# Shaping a nanobody against a DUF1569 protein

The starting design is a nanobody (VHH) modelled against a DUF1569 domain-containing protein from Flavobacteriaceae. All structures and outcomes here are predictions, with no binding measurements behind them.

Target sequence: MPYPSIFEVATLAENKKRLDQLTPKTSPLWGKMSSAQMLAHLNKTYDTSRGKIRIEMDPFMHFFIKTFLKKTIVGNKPYPKNAKTNPYYLVTEIKDFEEEKSKLLQNMQWAFEKGSDYFEGRLTRSFGHLTAKEWSNLFQKHLDHHFQQFGV

Starting nanobody: QVQLQQSGGGLVQAGGSLRLSCAASGRTDSILIMGWFRQAPGKEREFVGGINLNTGITTYADSVRGRFTISRDDAKATVYLQMNSLKPEDTAVYYCATPGVDPGDTVIRMSPIWGQGTQVTVSS

In silico complex, binder last:
């Protein structure tokens, strides 16, 4: 079943509703992240996409990422249950839950407001050029996976 | 903080089989992909095959498809390369590799973590 588009208001509303169910004390169903660390982990995906974090990548790494990760991340299938956390966005520091929640709300709103035309064909450092659908899958699948990890 | 230790390899006659092992240690919960590469004398290192450890999906270079199989033992944090129907042109040093990440707030650096290499020699 395909993921809903992040460019639709209903999708944004549902993601906000799921986010509002989280608390600083919500425990994951698998893995070791706190809820605040999970939110910071999600925010790094947006920071990279907005150019706030620069990726330096060896050519063998480009091949690895494009060959093995792209379809899983931007394709229509969900991540596997209990998937290992992507070390690219690993967060081990103590994080402020309310700060990270506020930032994630802003990031989700930003992507919605930019819309599909902004994203269509935009270059990623890790996966090359993506269609708007692939961008939507990238963000929505990542949100859905970690919301499920935390039972929301 | 991931280290890759390879084992297996050696000399085999054409048509024979070998199994290579790549055992990970350290922060093994961060390993998402394991790939196999090879380098013949005087040639560039080339992709052989790999596995996405979250999905189990494997990919192989055309030159080895149907002859080489990648498998894993998650309890041992080990990935295997089963090489069947070996040909003299498979002679090379074989390397396992996994993506390495140096995380950061403004710059994230990614480069492979390589195993030490294992010689495979296929005699005709």
């Amino acid at each position: 079943m395909p993921y809903p588009s992040i460019f639709e208001v209903a999708t944004l509303a549902e993601n906000k509703k799921r986010l509002d169910q989280l608390t600083p004390k919500t425990s994951p169903l698998w893995g070791k992240m706190s809820s605040a660390q999970m939110l910071a982990h999600l925010n790094k995906t947006y920071d990279t996409s907005r150019g706030k974090i620069r990726i330096e990548m060896d050519p063998f790494m480009h091949f690895f990422i494009k060959t093995f990760l792209k379809k899983t991340i931007v394709g229509n299938k969900p991540y596997p249950k209990n998937a290992k956390t992507n070390p690219y966005y690993l967060v081990t520091e103590i994080k402020d839950f309310e700060e990270e929640k506020s930032k994630l709300l802003q990031n989700m709103q930003w992507a919605f407001e930019k819309g599909s035309d902004y994203f269509e064909g935009r270059l990623t450092r890790s996966f090359g050029h993506l269609t708007a659908k692939e961008w939507s899958n990238l963000f929505q699948k990542h949100l859905d996976h970690h919301f499920q990890q935390f039972g929301v | 903080q991931v280290q890759l230790q390879q084992s297996g390899g050696g000399l085999v006659q054409a048509g024979g089989s070998l199994r290579l092992s790549c055992a990970a240690s350290g922060r093994t919960d961060s390993i998402l992909i394991m790939g196999w590469f090879r380098q013949a004398p005087g040639k560039e290192r080339e992709f052989v095959g790999g596995i996405n450890l979250n999905t189990g999906i494997t990919t192989y270079a055309d030159s080895v498809r149907g002859r080489f199989t990648i498998s894993r033992d998650d309890a041992k944090a080990t990935v295997y390369l089963q090489m069947n129907s070996l040909k003299p042109e498979d002679t090379a040093v074989y390397y396992c590799a996994t993506p390495g990440v140096d995380p950061g707030d403004t710059v994230i650096r990614m480069s492979p973590i390589w195993g030490q290499g294992t010689q495979v020699t296929v005699s005709s």

Numbering runs sequentially along each chain and follows no antibody scheme. In the nanobody's CDR3 loop, T106, I108 and M110 pair backbone to backbone with target R54, E56 and D58. Nanobody I33, F37, F47 and W114 cover a hydrophobic helical patch that includes target F60, F64 and F68, while CDR1 and CDR2 reach the stretch around target K84.

## G100→P/I108→V

Nanobody G100 grazes target M61, while I108 rests on target I53 and pairs with the neighboring backbone. What happens with a rigid proline at 100 and a shorter valine at 108?

Result: The candidate ranks far worse than the start, which remains the running best. No reliable binding pose emerges. Proline may distort CDR3 or valine may loosen its packing, but the effects cannot be separated.

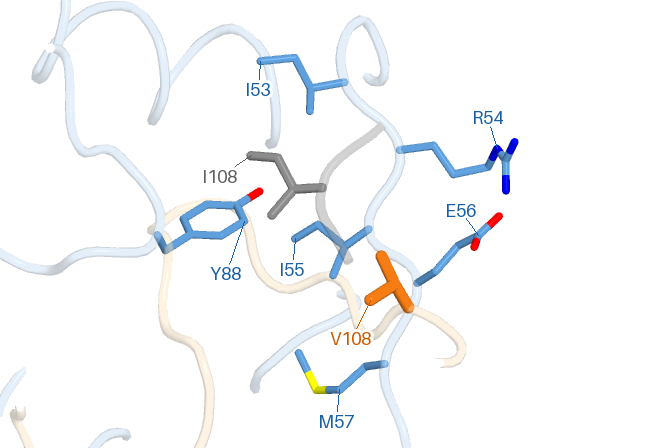
I108→V laid onto the starting pose near target I53, R54 and E56, with the old side chain gray, the new one orange and target residues blue. These views use one predicted model apiece and draw its polar contacts as dashes; some don't hold up in repeat predictions, and the text doesn't count them.

## P112→L

Nanobody P112 lies against target D58 and F60. How does leucine fare here?

Result: Predicted affinity increases, and this becomes the running best. L112 contacts target F60, M61 and F64, suggesting that a flexible aliphatic side chain reaches further into the hydrophobic patch than proline's ring.

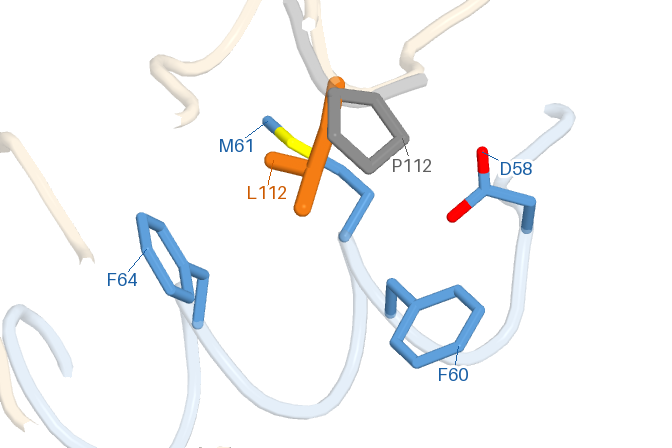
P112→L beside target D58, F60, M61 and F64.

## P103→Y/D105→P

Nanobody P103 only brushes target K44 and L90, and D105 sits near the similarly charged target E93. What follows from tyrosine at 103 and proline at 105?

Result: The calculation disfavors the pair, so it is set aside. Y103 nestles against target Y88, Y89 and L90 and hydrogen-bonds to their backbone, while P105 makes no lasting contact. These attractive-looking contacts do not explain the decline.

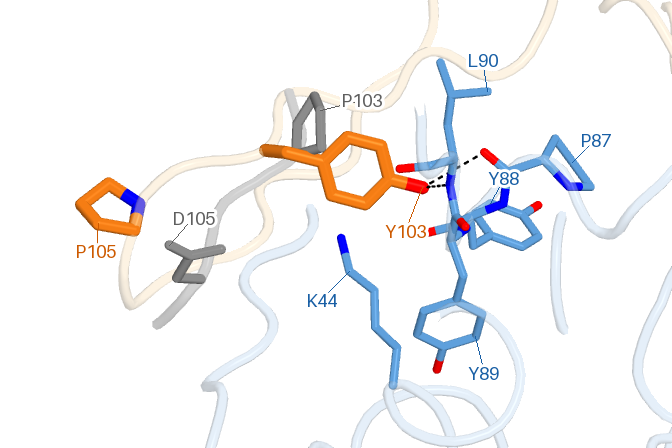
P103→Y/D105→P near target Y88, Y89 and L90.

## S30→F/P99→D

In the running best, nanobody S30 skims target P87, and P99 meets target M61, F64 and Y88. What do an aromatic ring at 30 and an acid at 99 do?

Result: This candidate is expected to be a stronger binder, and both changes are kept. F30 covers target P87 and L90, whereas D99 retains only target M61. The added nonpolar packing is a plausible cause, though neither change is tested alone.

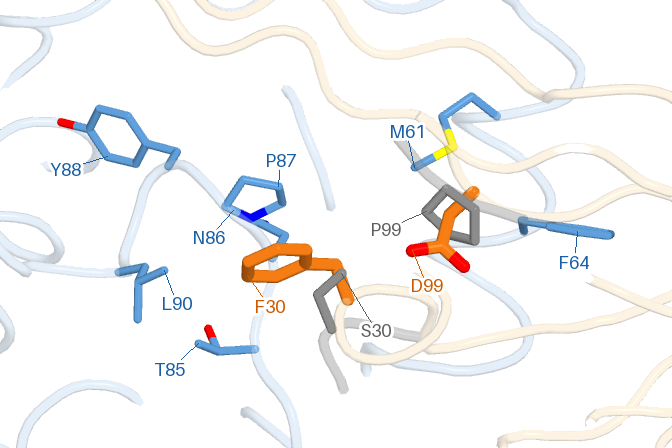
S30→F/P99→D with target M61, P87 and L90.

## A97→L/S111→V

Nanobody A97 touches target F64, and S111 leans on target D58. How are the more hydrophobic leucine and valine received?

Result: Predicted affinity decreases sharply, and the running best stands. L97 still meets target F64, while V111 hardly reaches target D58 and M61. Leucine may crowd a space suited to alanine, or valine may sit poorly beside the acid.

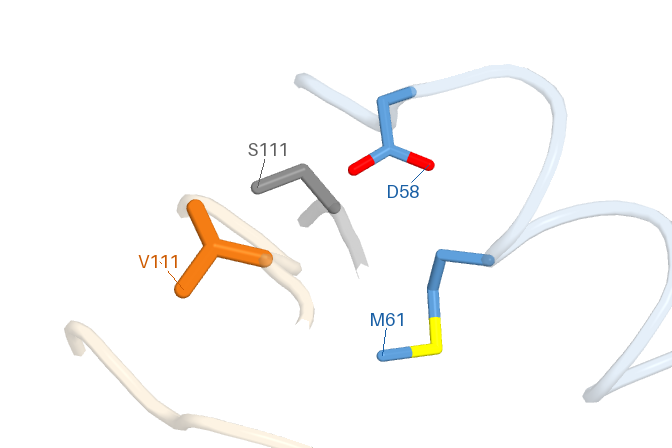
S111→V near target D58 and M61.

## G50→F/L112→F

Nanobody G50 has only glancing contact with target F68, while L112 sits among target F60, M61 and F64. What if both become phenylalanine?

Result: The pair ranks worse and is dropped. F50 reaches target F64, and F112 keeps leucine's partners while adding a backbone hydrogen bond to target D58. Nanobody F30 loses target P87, so the added bulk may shift how the binder sits.

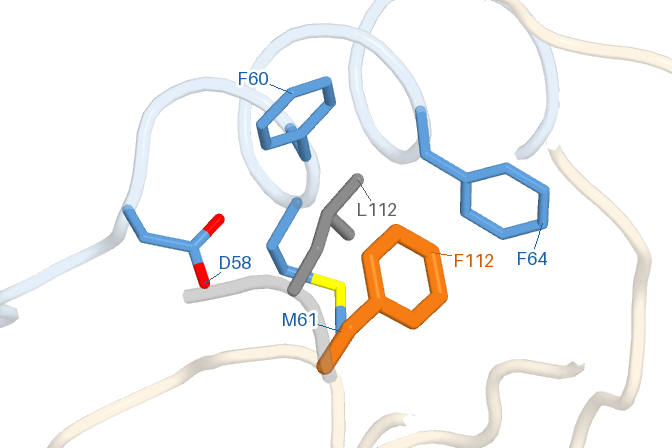
L112→F among target D58, F60, M61 and F64.

## P103→Y/D105→P with F30 and D99 present

Nanobody P103 now rests on target P87 and Y88, and D105 grazes target I53. How do tyrosine and proline perform in this setting?

Result: This time the pair is predicted to be helpful, and it joins the running best. Y103 keeps target P87 and Y88, P105 stays peripheral, and nanobody R109 gains packing against target E56, though it also nears the positive target R54. The intervening S30→F/P99→D may have repositioned the loop so that the same changes now fit.

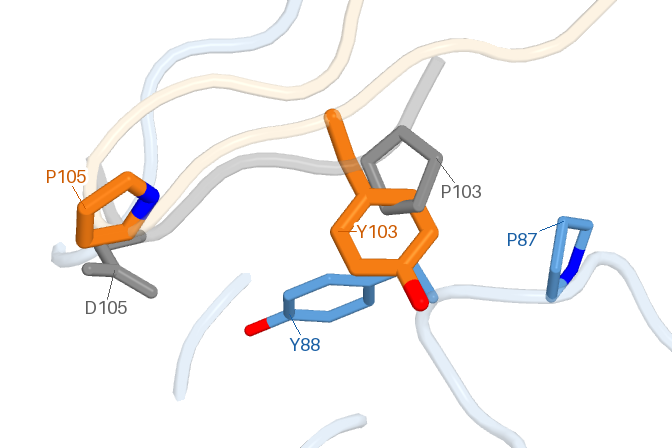
P103→Y/D105→P beside target P87 and Y88.

## I57→R/V107→K

Nanobody I57 brushes target F68, and V107 lies across target R54 and E56. What comes of placing a positive charge at each?

Result: A weaker binder is expected, so neither change is kept. R57 hydrogen-bonds to the backbone of target T67, and K107 forms a salt bridge with target E56 but stops packing against R54. The new polar contacts may not repay the cost of shedding water.

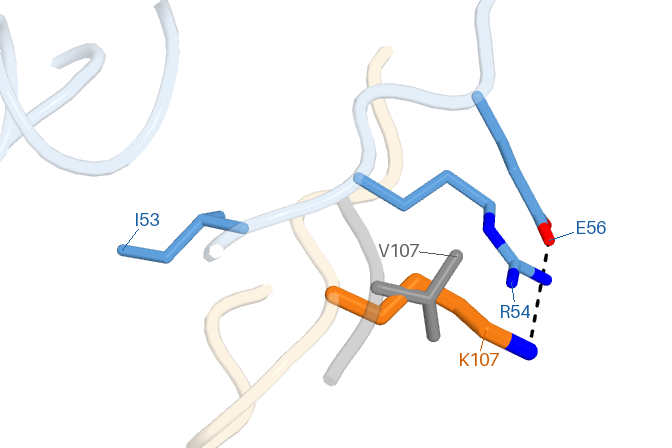
V107→K near target I53, R54 and E56.

## V107→K

Nanobody V107 again starts against target R54 and E56. What does lysine do by itself?

Result: On its own it is predicted to be harmful, and valine stays. K107 makes the salt bridge to target E56 but lies close to the positive target R54. Valine probably suits this mixed-charge site because it can rest on both side chains without repelling either.

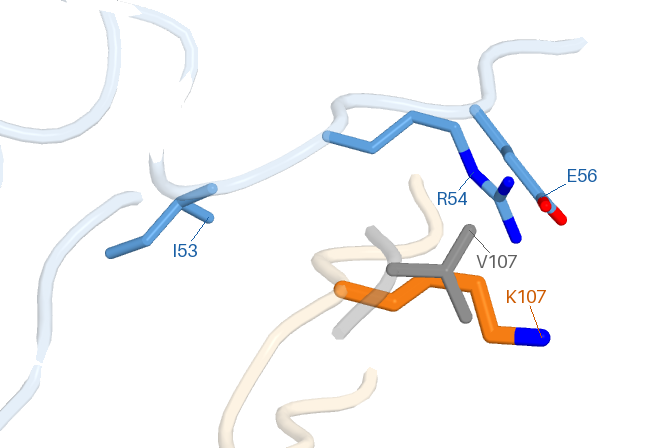
V107→K alone, beside target R54 and E56.

## V107→K/S111→D

Nanobody V107 spans target R54 and E56, while S111 now only skims target D58 and M61. What if lysine at 107 comes with aspartate at 111?

Result: The combination ranks worse than the running best and is discarded. K107 again lies by target R54 and E56. D111 hydrogen-bonds to the backbone of target D58 but approaches its negative charge, so repulsion may offset the gains at both sites.

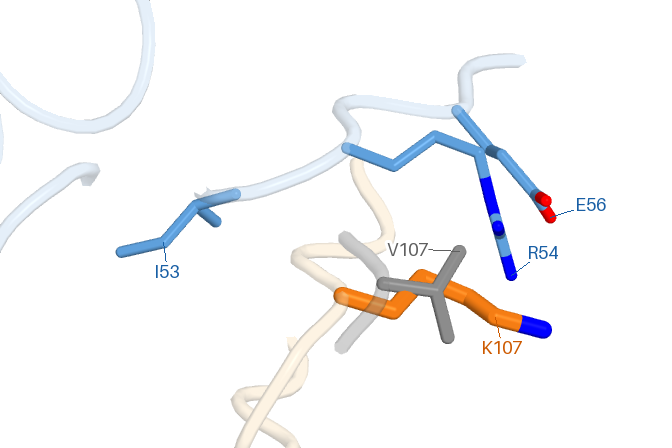
V107→K in the paired candidate, with target I53, R54 and E56.

## G104→S

Nanobody G104 has no persistent contact with the target. Does a small polar side chain matter here?

Result: The change is predicted to be harmless, ranking about the same, and the running best keeps glycine. S104 finds no steady partner either, which probably explains the indifference.

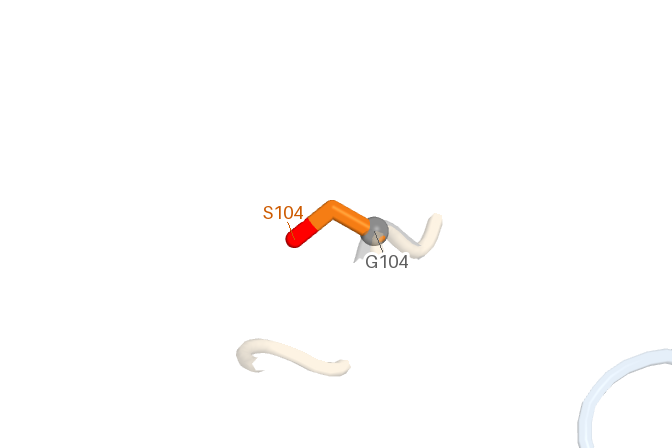
G104→S, with no target residue close enough to draw.

## L112→F

Nanobody L112 contacts target F60, M61 and F64, and its backbone now hydrogen-bonds to target D58. How does phenylalanine fare as the only change?

Result: The calculation strongly disfavors it, and leucine remains. F112 keeps the same partners, but nanobody A97 loses target F64, M110 loses target M61 and T59 loses target T67. The larger ring seems to push other parts of the interface apart.

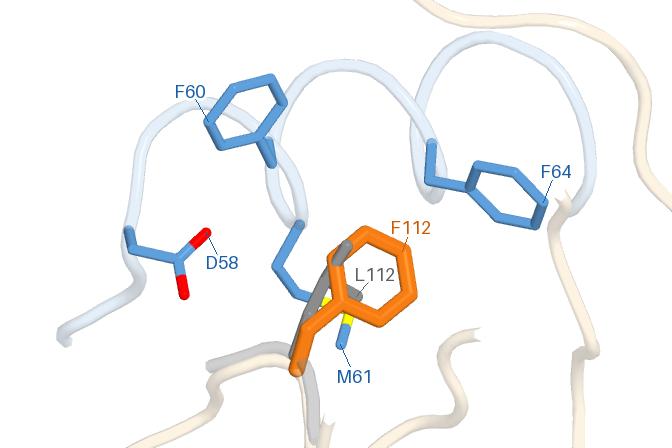
L112→F alone, against target F60, M61 and F64.

## I57→R/S111→D

Nanobody I57 lightly touches target F68, as S111 does target D58 and M61. What happens when these marginal positions become arginine and aspartate?

Result: Predicted affinity decreases, leaving the running best in place. R57 scarcely reaches target T67 and F68, and D111 again bonds to the backbone of target D58 near its charge. Repulsion between the acids may contribute, though D111 is not tested alone.

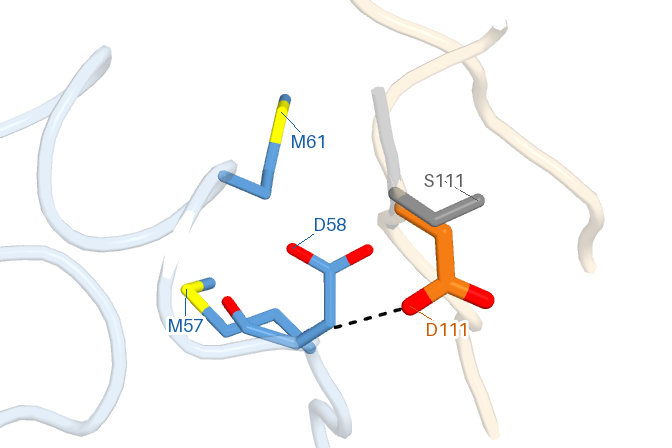
S111→D beside target M57, D58 and M61.

## T59→Y/I108→Q

Nanobody T59 rests on target T67 and F68, while the side chain of I108 meets target I53 and Y88. What is the effect of tyrosine at 59 and glutamine at 108?

Result: This is expected to be a much weaker binder and is not kept. Y59 has the same partners as threonine. Q108 preserves the backbone pairing and target Y88 but loses target I53, suggesting that this position needs hydrophobic packing as well as hydrogen bonds. Tyrosine's bulk could also contribute.

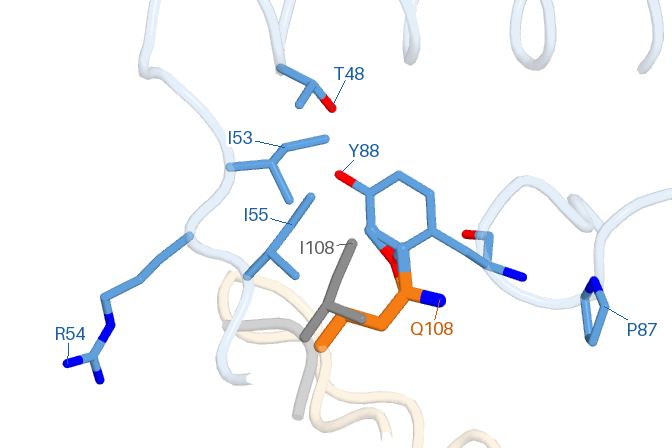
I108→Q among target I53, R54, I55 and Y88.

## L32→Y/S111→Y

Nanobody L32 lies against target L69, K84 and T85, and S111 grazes target D58 and M61. How does a tyrosine at each compare?

Result: The candidate is disfavored by the calculation and set aside. Y32 extends to target N86 and P87 and hydrogen-bonds to the target backbone, while Y111 remains marginal. Nanobody A97 loses target F64 and V107 loses target R54, so the local gain may cost fit elsewhere.

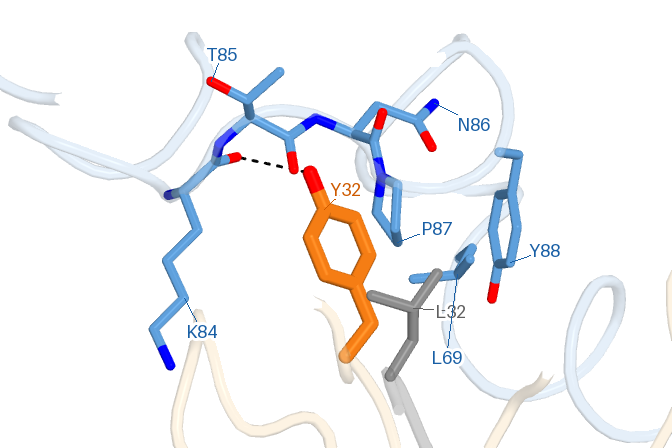
L32→Y with target L69, K84, T85, N86 and P87.

## F30→D/L112→S

Nanobody F30 covers target P87 and L90, and L112 sits against target F60, M61 and F64. What do the smaller, polar aspartate and serine bring?

Result: Predicted affinity decreases steeply, and both changes are dropped. D30 only brushes target P87, while S112 hydrogen-bonds to target D58 but leaves the helical patch. Lost hydrophobic burial at either or both sites is the likely cost.

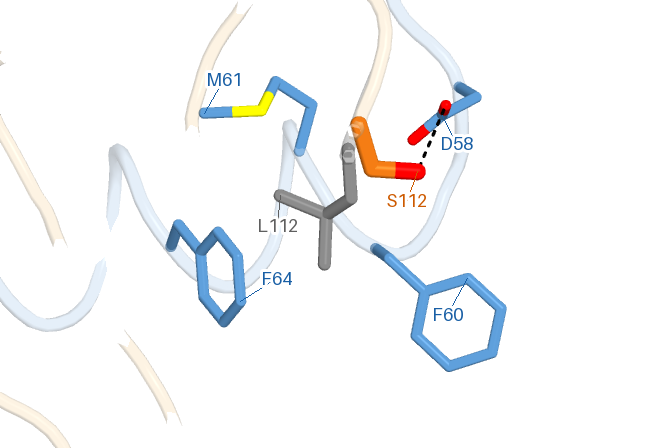
L112→S near target D58, F60, M61 and F64.

## I33→T/G35→E

Nanobody I33 nestles among target F64, F68 and L69, and G35 just reaches target F64. What happens with threonine at 33 and glutamate at 35?

Result: The pair ranks far worse and is discarded, with no dependable pose to inspect. Polar groups, especially a charged one where glycine took little room, probably suit this oily surface poorly.

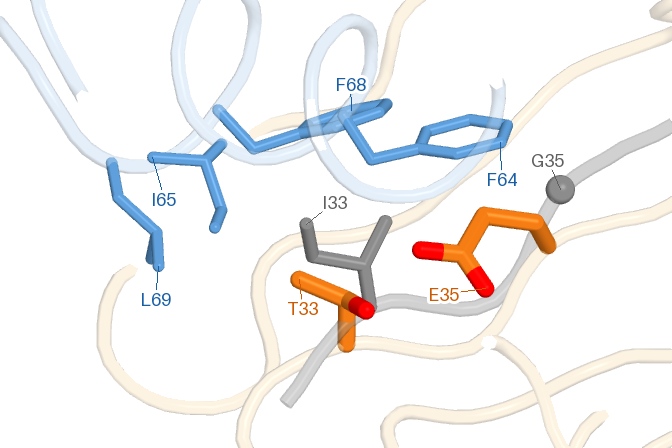
I33→T/G35→E with target F64, I65, F68 and L69.

## V101→M/L112→Y

Nanobody V101 touches target N86 and P87, while L112 meets target F60, M61 and F64. How do the larger methionine and tyrosine fare?

Result: Together they are predicted to be very harmful, and the running best is unchanged. The complex cannot be modelled with confidence. Crowding at 112 would match the behavior of phenylalanine there, but methionine may share responsibility.

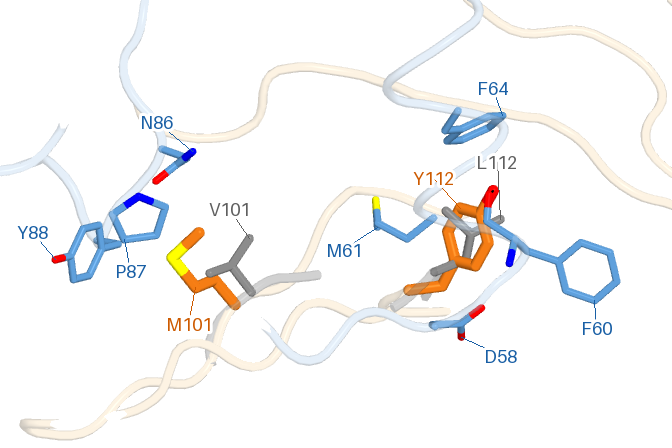
V101→M/L112→Y with target F60, M61, F64, N86 and P87.

## The final design

The overall best carries S30→F/P99→D/P103→Y/D105→P/P112→L. It ranks far better than the start, and its interface is predicted with confidence.

Final nanobody: QVQLQQSGGGLVQAGGSLRLSCAASGRTDFILIMGWFRQAPGKEREFVGGINLNTGITTYADSVRGRFTISRDDAKATVYLQMNSLKPEDTAVYYCATDGVDYGPTVIRMSLIWGQGTQVTVSS

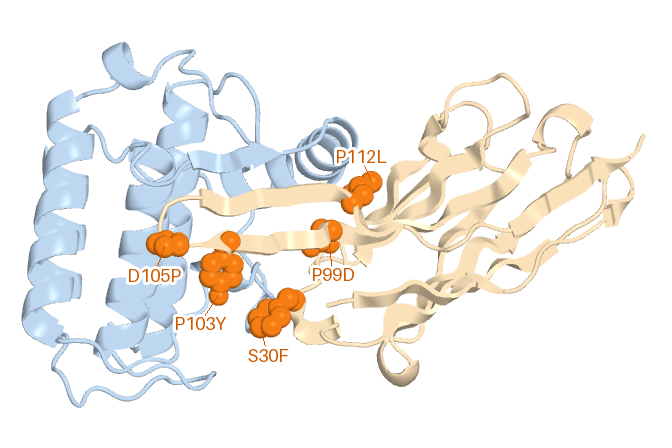
The whole final complex, with the target pale blue, the nanobody pale orange and side chains that differ from the start as orange spheres.

## What this target wants from a binder

The predictions favor a CDR3 that pairs its backbone with target R54, E56 and D58, carrying nonpolar valine at 107 and isoleucine at 108. They also favor close hydrophobic cover of target F60, M61, F64 and F68 by nanobody I33, F37, F47, a small A97 and L112. Leucine at 112 has the clearest support, outranking both proline and phenylalanine in single changes. Around target P87, Y88 and L90, the favored design places aromatic F30 and Y103, though each arrives with a partner change, and Y103 with P105 is favored only once F30 and D99 are present.

The predictions argue against lysine at nanobody 107 and phenylalanine at 112. With less certainty, because the changes come in pairs, they also discourage an acid at 111, extra bulk at 97, and polar replacements at 30, 33, 35, 108 or 112. An added hydrogen bond or salt bridge is no assurance of a better rank, particularly when it brings like charges together or disturbs existing packing.